# Nanobody variants against an AlpA family transcriptional regulator

The target is an AlpA family transcriptional regulator from Acuticoccus.

Target sequence: MERAVMDIDHNALRPITVQLKDAHKMIGIGRTSFYDLMKRPEFPRPVEIIPGRKSFVVSEIEQWVASRLAARGEAA

Starting nanobody, numbered sequentially like the target: QVQLVETGGGLVQAGGSLRLSCAASGNTDSLNIMGWFRQAPGKQRELVAAIFGDGRISYADSVKGRFTISRDNTKGSVYLQMNSLKPEDTAVYYCAALEIDSDAGPTNYWGRGTQVTVSS

Structure prediction before any mutation:
């Protein structure tokens, strides 16, 4: 998904985030594994839209995934 | 250990179609995200399409409406249907997969690539 700035359809109510409790499903891993992933400095940081509700920007997760797929030899 | 092998590349006339297949072998149950990249001569490698763990699909803008990615979760195979091909689609196409392990972090796997050449 492109940045929200490129969306000519003004829609402040349109979800561009995923709540922290559900973000692990987007990646396809368990919740415990996802919390460990969040500890890595390169993983996107959640935002707090209102107190006590943390969410991720979907495009940031997509960009992180693309960067990890593109990386060669990093695990070596 | 996971190995990825691409097939289906070749020479095709502009406006034609090709279907790429990516066969995965080894422990394919651990592959969380799979996708296709391409690299044209003298250009940087770019993401073409990816399927996420929840089935969400992302396409590069240059291929939307023309390419379709799909995945057979039982075999760990991924496919790329490429329609309305243009000369600018000429590139080596690579299958890629991401395995996420909480202890080791993400590990990527890449195929050797398959050449797609689109003639005008």
């Amino acid at each position: 998904m492109e940045r929200a700035v490129m969306d000519i359809d003004h829609n402040a109510l349109r979800p561009i985030t995923v709540q922290l409790k559900d973000a692990h499903k987007m990646i396809g891993i368990g919740r415990t594994s996802f919390y460990d992933l969040m500890k890595r400095p390169e993983f996107p940081r959640p935002v707090e839209i209102i107190p006590g509700r943390k969410s991720f920007v979907v495009s940031e997760i997509e960009q992180w995934v693309a960067s990890r797929l593109a990386a060669r030899g990093e695990a070596a | 250990q996971v190995q990825l092998v691409e097939t289906g590349g070749g020479l095709v006339q502009a406006g034609g179609s090709l279907r790429l297949s990516c066969a995965a072998s080894g422990n394919t149950d651990s592959l969380n995200i799979m996708g296709w990249f391409r690299q044209a001569p003298g250009k940087q490698r770019e993401l073409v399409a990816a399927i996420f763990g929840d089935g969400r699909i992302s396409y590069a803008d240059s291929v939307k409406g023309r390419f379709t990615i799909s995945r057979d979760n039982t075999k760990g195979s991924v496919y790329l249907q490429m329609n309305s091909l243009k000369p600018e689609d000429t590139a080596v196409y690579y299958c890629a997969a991401l395995e996420i392990d909480s202890d080791a972090g993400p590990t990527n796997y890449w195929g050797r690539g398959t050449q797609v050449t689109v003639s005008s």

All structures and binding changes are computed predictions, not measurements.

## 1. N108H

With N108H, the binder is predicted to regress from its parent, the best design so far and here the starting nanobody. N108, in CDR3, hydrogen-bonds to the backbone of target R68, L69 and A71. The histidine variant has no reliable pose, perhaps because the bulkier ring cannot sit as close to that backbone.

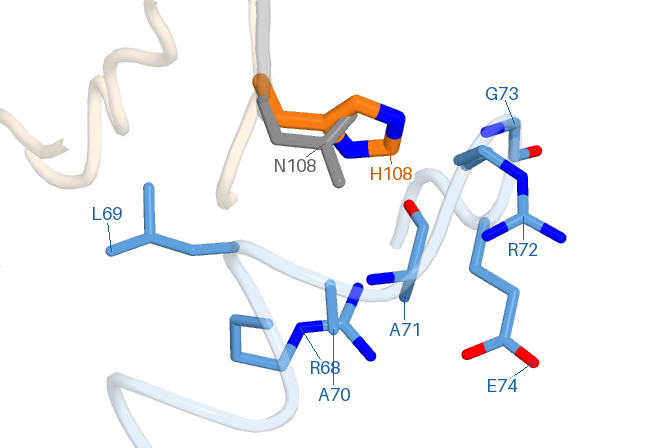
N108H near target R68, L69 and A71, with the old side chain gray, the new one orange and the target's residues blue. The close-ups each come from a single predicted structure, whose polar contacts are dashed; some don't hold up in repeat predictions, and the text doesn't count them.

## 2. L98G

Predicted binding deteriorates after L98G. The CDR3 leucine rests against R68 and L69 on a target helix. Glycine removes that nonpolar surface and may loosen the loop, and the complex can no longer be modelled with confidence.

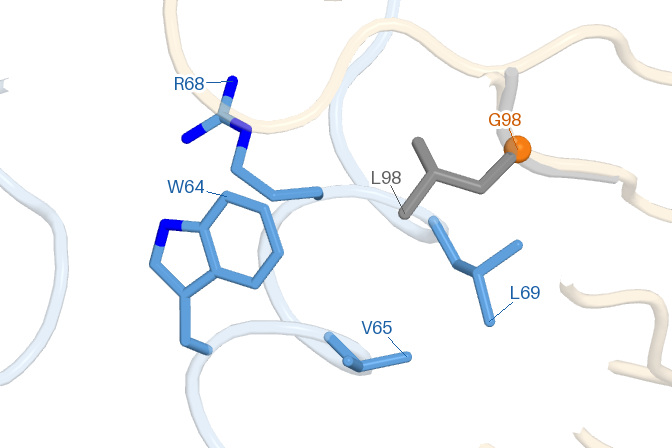
L98G, laid onto the parent's pose, beside target R68 and L69.

## 3. L98D

Computed affinity is compromised by L98D, which yields no dependable pose. Although target R68 offers a positive charge nearby, aspartate apparently cannot replace leucine's packing against R68 and L69. A partly buried carboxylate would also be costly to strip of water.

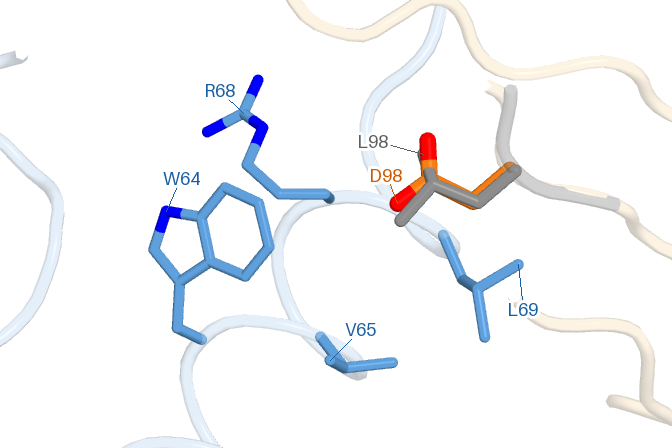
L98D, superposed on the parent's pose, with target R68 and L69.

## 4. I33F

I33F is a predicted step back from the parent. Binder I33, in CDR1, makes a hydrophobic contact with target V65. Phenylalanine is also hydrophobic, yet leaves the pose uncertain, which suggests that side-chain shape matters here.

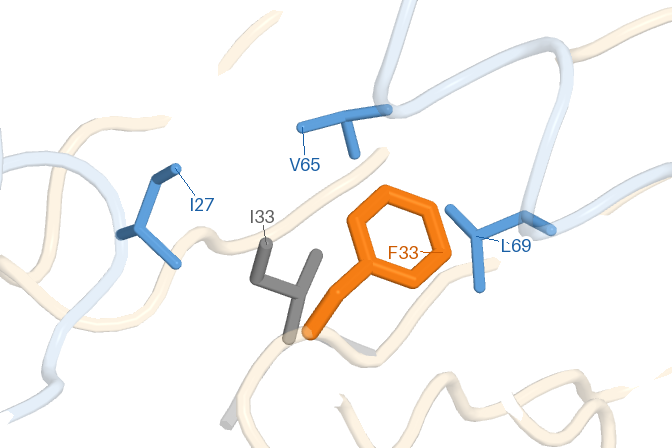
I33F, laid onto the parent's pose, near target I27, V65 and L69.

## 5. I33P

Binding is expected to weaken after I33P, and again no trustworthy pose emerges. Proline may not reach target V65 as isoleucine does, and it also constrains the backbone. Both replacements are consistent with a site that suits isoleucine's branched shape.

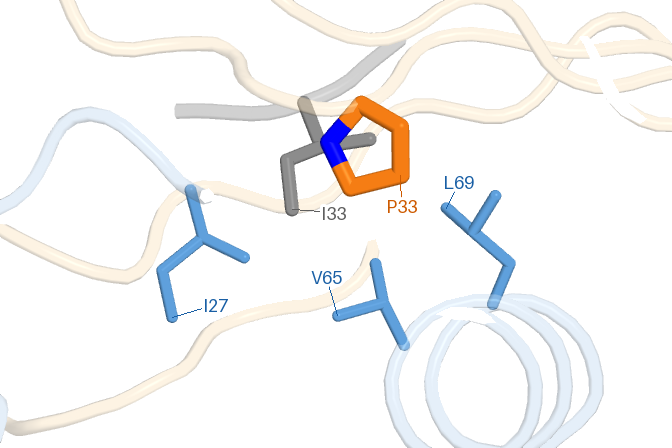
I33P with target I27, V65 and L69.

## 6. G53A

Predicted affinity improves with G53A. This CDR2 position keeps its main-chain hydrogen bond to target M26, and the new methyl group meets target I27. Binder N32 and I100 also gain contacts with I27, and binder R56 with M26. The small nonpolar addition seems to tighten the fit around this helix end, and the variant becomes the parent.

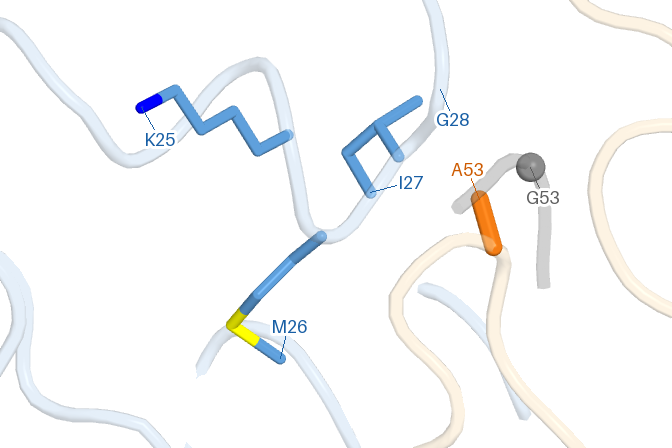
G53A beside target K25, M26, I27 and G28.

## 7. P106A

P106A brings no predicted change from the parent. The CDR3 proline touches target W64 and R68, whereas alanine retains only R68. Binder D103 gains a backbone hydrogen bond to target R40, which may offset the loss. Proline appears dispensable, but the edit is not kept.

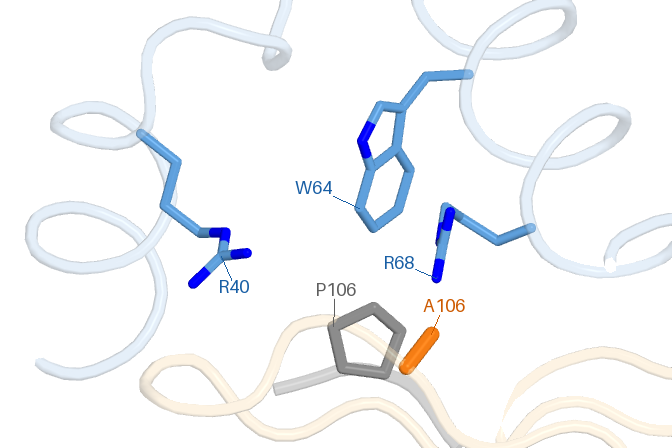
P106A among target R40, W64 and R68.

## 8. I100K

Modelled binding deteriorates sharply after I100K. From CDR3, I100 nestles against target I27, I29 and W64. Lysine would bring a charge into this hydrophobic cluster, a likely reason that no credible pose is found.

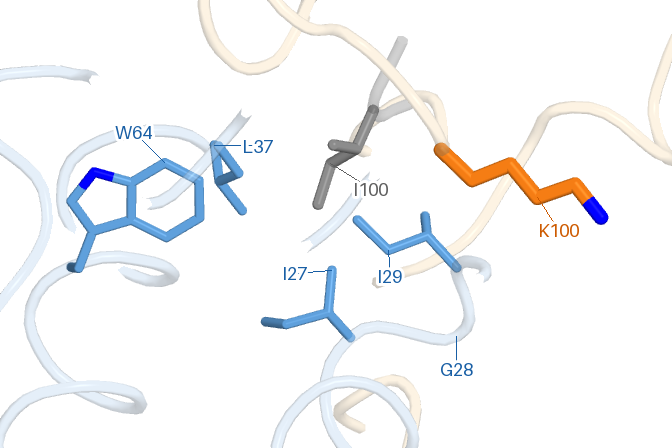
I100K, placed on the parent's pose, near target I27, I29 and W64.

## 9. L98V

Expected affinity is severely compromised by L98V, and the binder cannot be placed reliably. Valine is nonpolar but shorter than leucine, and branches closer to the backbone. Taken with glycine and aspartate, it suggests that contact with target R68 and L69 needs leucine's reach as well as its hydrophobicity.

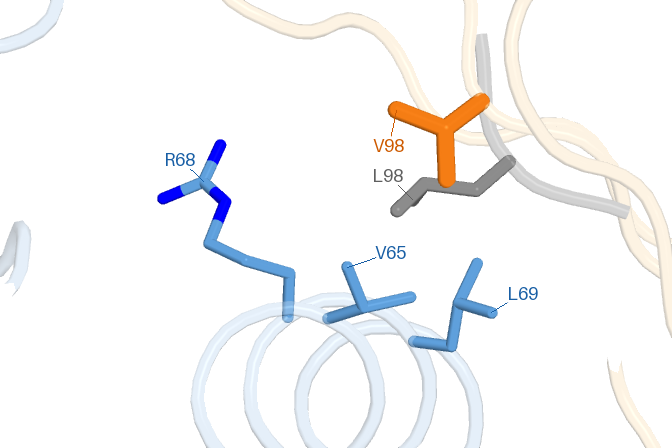
L98V facing target V65, R68 and L69.

## 10. R56Y

R56Y is a large predicted improvement on the parent. The CDR2 arginine touches target M26 and V58 but lies near the like charge of target R14. Tyrosine keeps those contacts and adds both packing and a hydrogen bond with target E62. The pose shifts, bringing binder S58 into a hydrogen bond with E62 and binder K64 near R14.

A neutral ring with a hydroxyl plausibly suits this mixed nonpolar and charged surface, even though K64 introduces another like-charge pairing. The edit is carried forward.

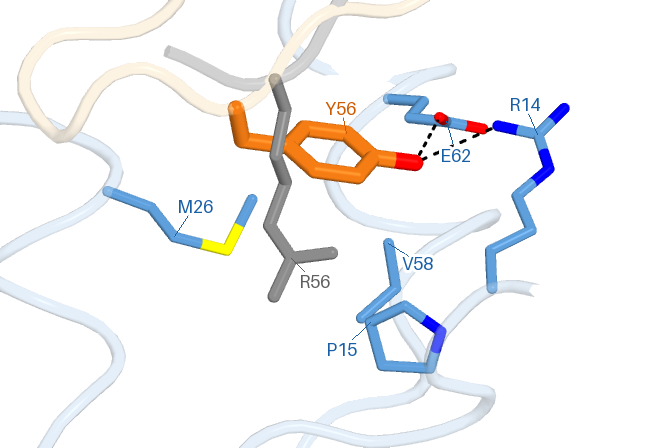
R56Y with target R14, M26, V58 and E62.

## 11. P106D+N108S

Binding is predicted to improve after P106D+N108S, both in CDR3. D106 trades proline's packing against target W64 and R68 for salt bridges with R40 and R68. S108 still touches target L69 but lacks asparagine's hydrogen bonds to the R68 and L69 backbone in this model. Binder R45 no longer lies near the like charge of target R72, and binder L47 loses contact with target A66.

Charge pairing is an attractive explanation, but neither edit is tested alone, so the gain belongs to the pair. Both enter the parent.

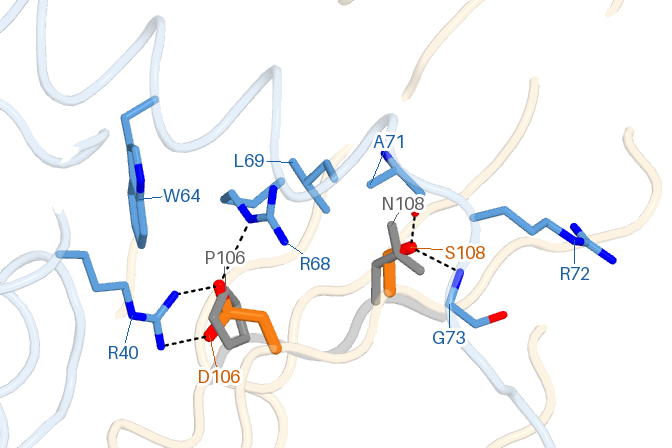
P106D+N108S near target R40, W64, R68 and L69.

## 12. S58Y

Computed affinity is essentially unaltered by S58Y. In CDR2, serine both touches and hydrogen-bonds to target E62, while tyrosine only leans against it. Binder L47 regains its contact with target A66, possibly compensating. The parent keeps serine.

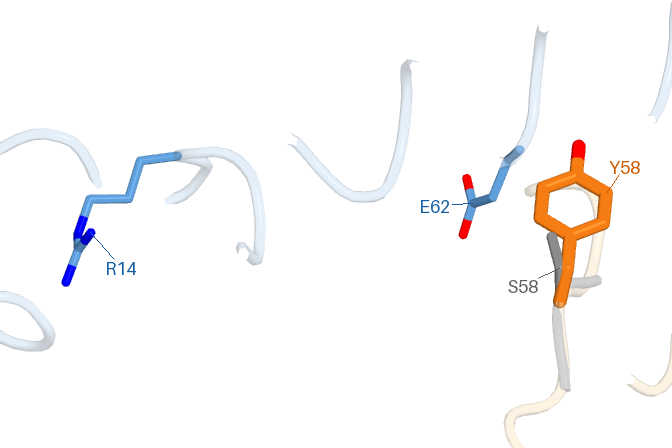
S58Y with target R14 and E62.

## 13. N32Y+L98A

N32Y+L98A is predicted to fall far behind the parent, and gives no convincing pose. N32, in CDR1, hydrogen-bonds to the backbone of target I27 and G28, while binder L98 lies against target R68 and L69. Shortening L98 fits the earlier losses at that position, but tyrosine could also disrupt the backbone bonds. The effects cannot be separated.

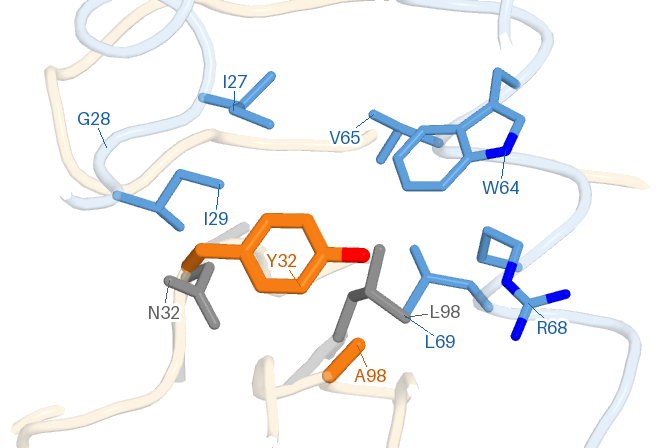
N32Y+L98A with target I27, G28, R68 and L69.

## 14. G105R

Modelled binding improves after G105R. Glycine and arginine alike only graze target R40, so this CDR3 residue's own contacts do not explain the gain. Nearby, binder A104 comes against target D36, and binder S102 exchanges packing for a backbone hydrogen bond with target S33. Binder L47 also meets target A66 again. Replacing a flexible glycine may settle the loop, and the edit is retained.

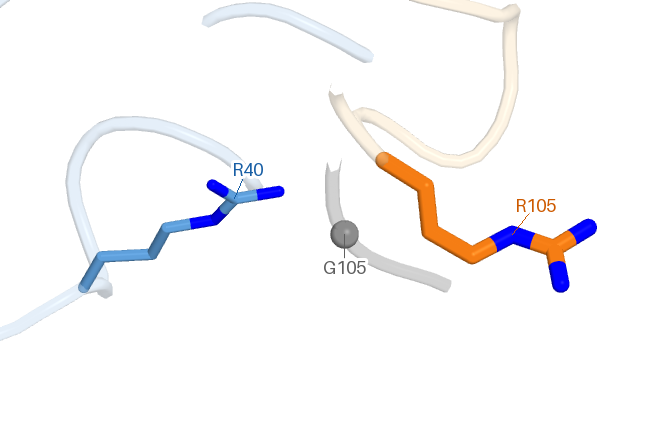
G105R near target R40.

## 15. T28I+S102R

Predicted affinity stays about the same with T28I+S102R. Binder position 28, in CDR1, has no persistent target contact as either residue. In CDR3, R102 preserves serine's backbone hydrogen bond to target S33, an interaction that seems indifferent to this side-chain change. Neither edit is kept.

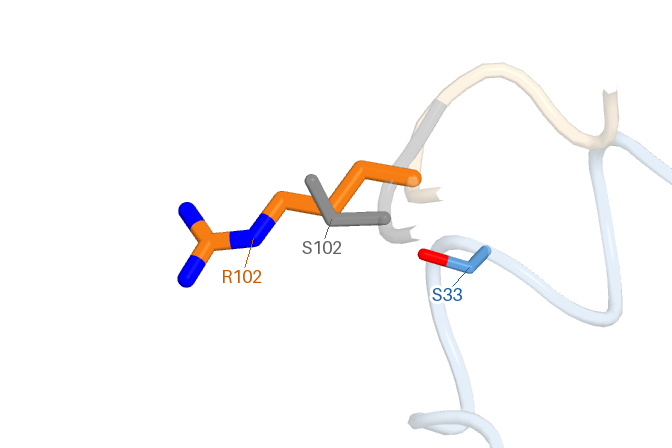
S102R beside target S33.

## 16. I57L

I57L leaves predicted binding level with the parent. The CDR2 isoleucine only brushes target N11, and leucine makes no lasting contact. Binder Y56 loses a hydrogen bond to target R14 that is present in the parent, with little apparent cost. The parent is unchanged.

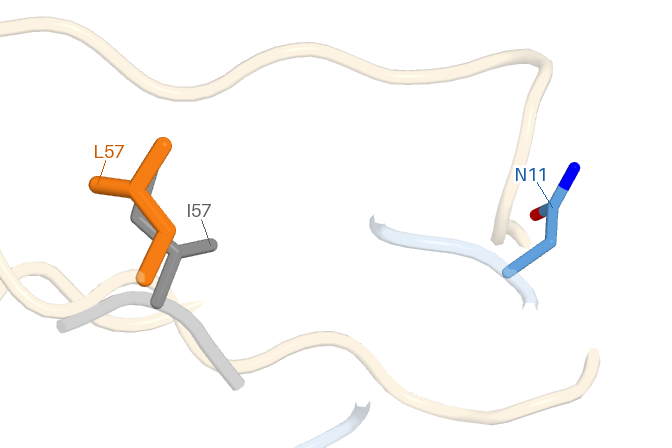
I57L near target N11.

## The best design and what the target favors

The best design carries G53A+R56Y+G105R+P106D+N108S. Its interface is confidently modelled, and it is predicted to bind far better than the starting nanobody.

Final sequence: QVQLVETGGGLVQAGGSLRLSCAASGNTDSLNIMGWFRQAPGKQRELVAAIFADGYISYADSVKGRFTISRDNTKGSVYLQMNSLKPEDTAVYYCAALEIDSDARDTSYWGRGTQVTVSS

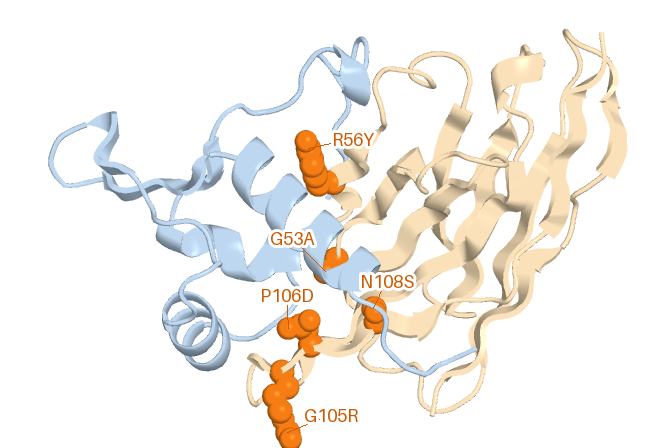
The final complex, with the target pale blue, the binder pale orange and side chains that differ from the start as orange spheres.

The predictions favor a closely fitted hydrophobic center: binder I33 against target I27 and V65, L98 against R68 and L69, and I100 against I27, I29 and W64. Binder F37, F52 and W110 extend this surface, though they are never varied.

Around that center, the predictions favor a small nonpolar alanine at binder position 53 and tyrosine at 56, where the target presents R14, M26, V58 and E62. Aspartate at binder 106, facing target R40 and R68, is favored together with serine at 108, which in the final model hydrogen-bonds to the backbone of target L69 and R72. Arginine is preferred to glycine at binder 105, probably for an indirect reason. Binder N32 bonds to the target backbone and is prudently left alone, while positions 28, 57, 58 and 102 tolerate the substitutions tried.

The changes to avoid, on these predictions, are charge at binder position 98 or 100, a shorter side chain at 98, phenylalanine or proline at 33, and histidine at 108.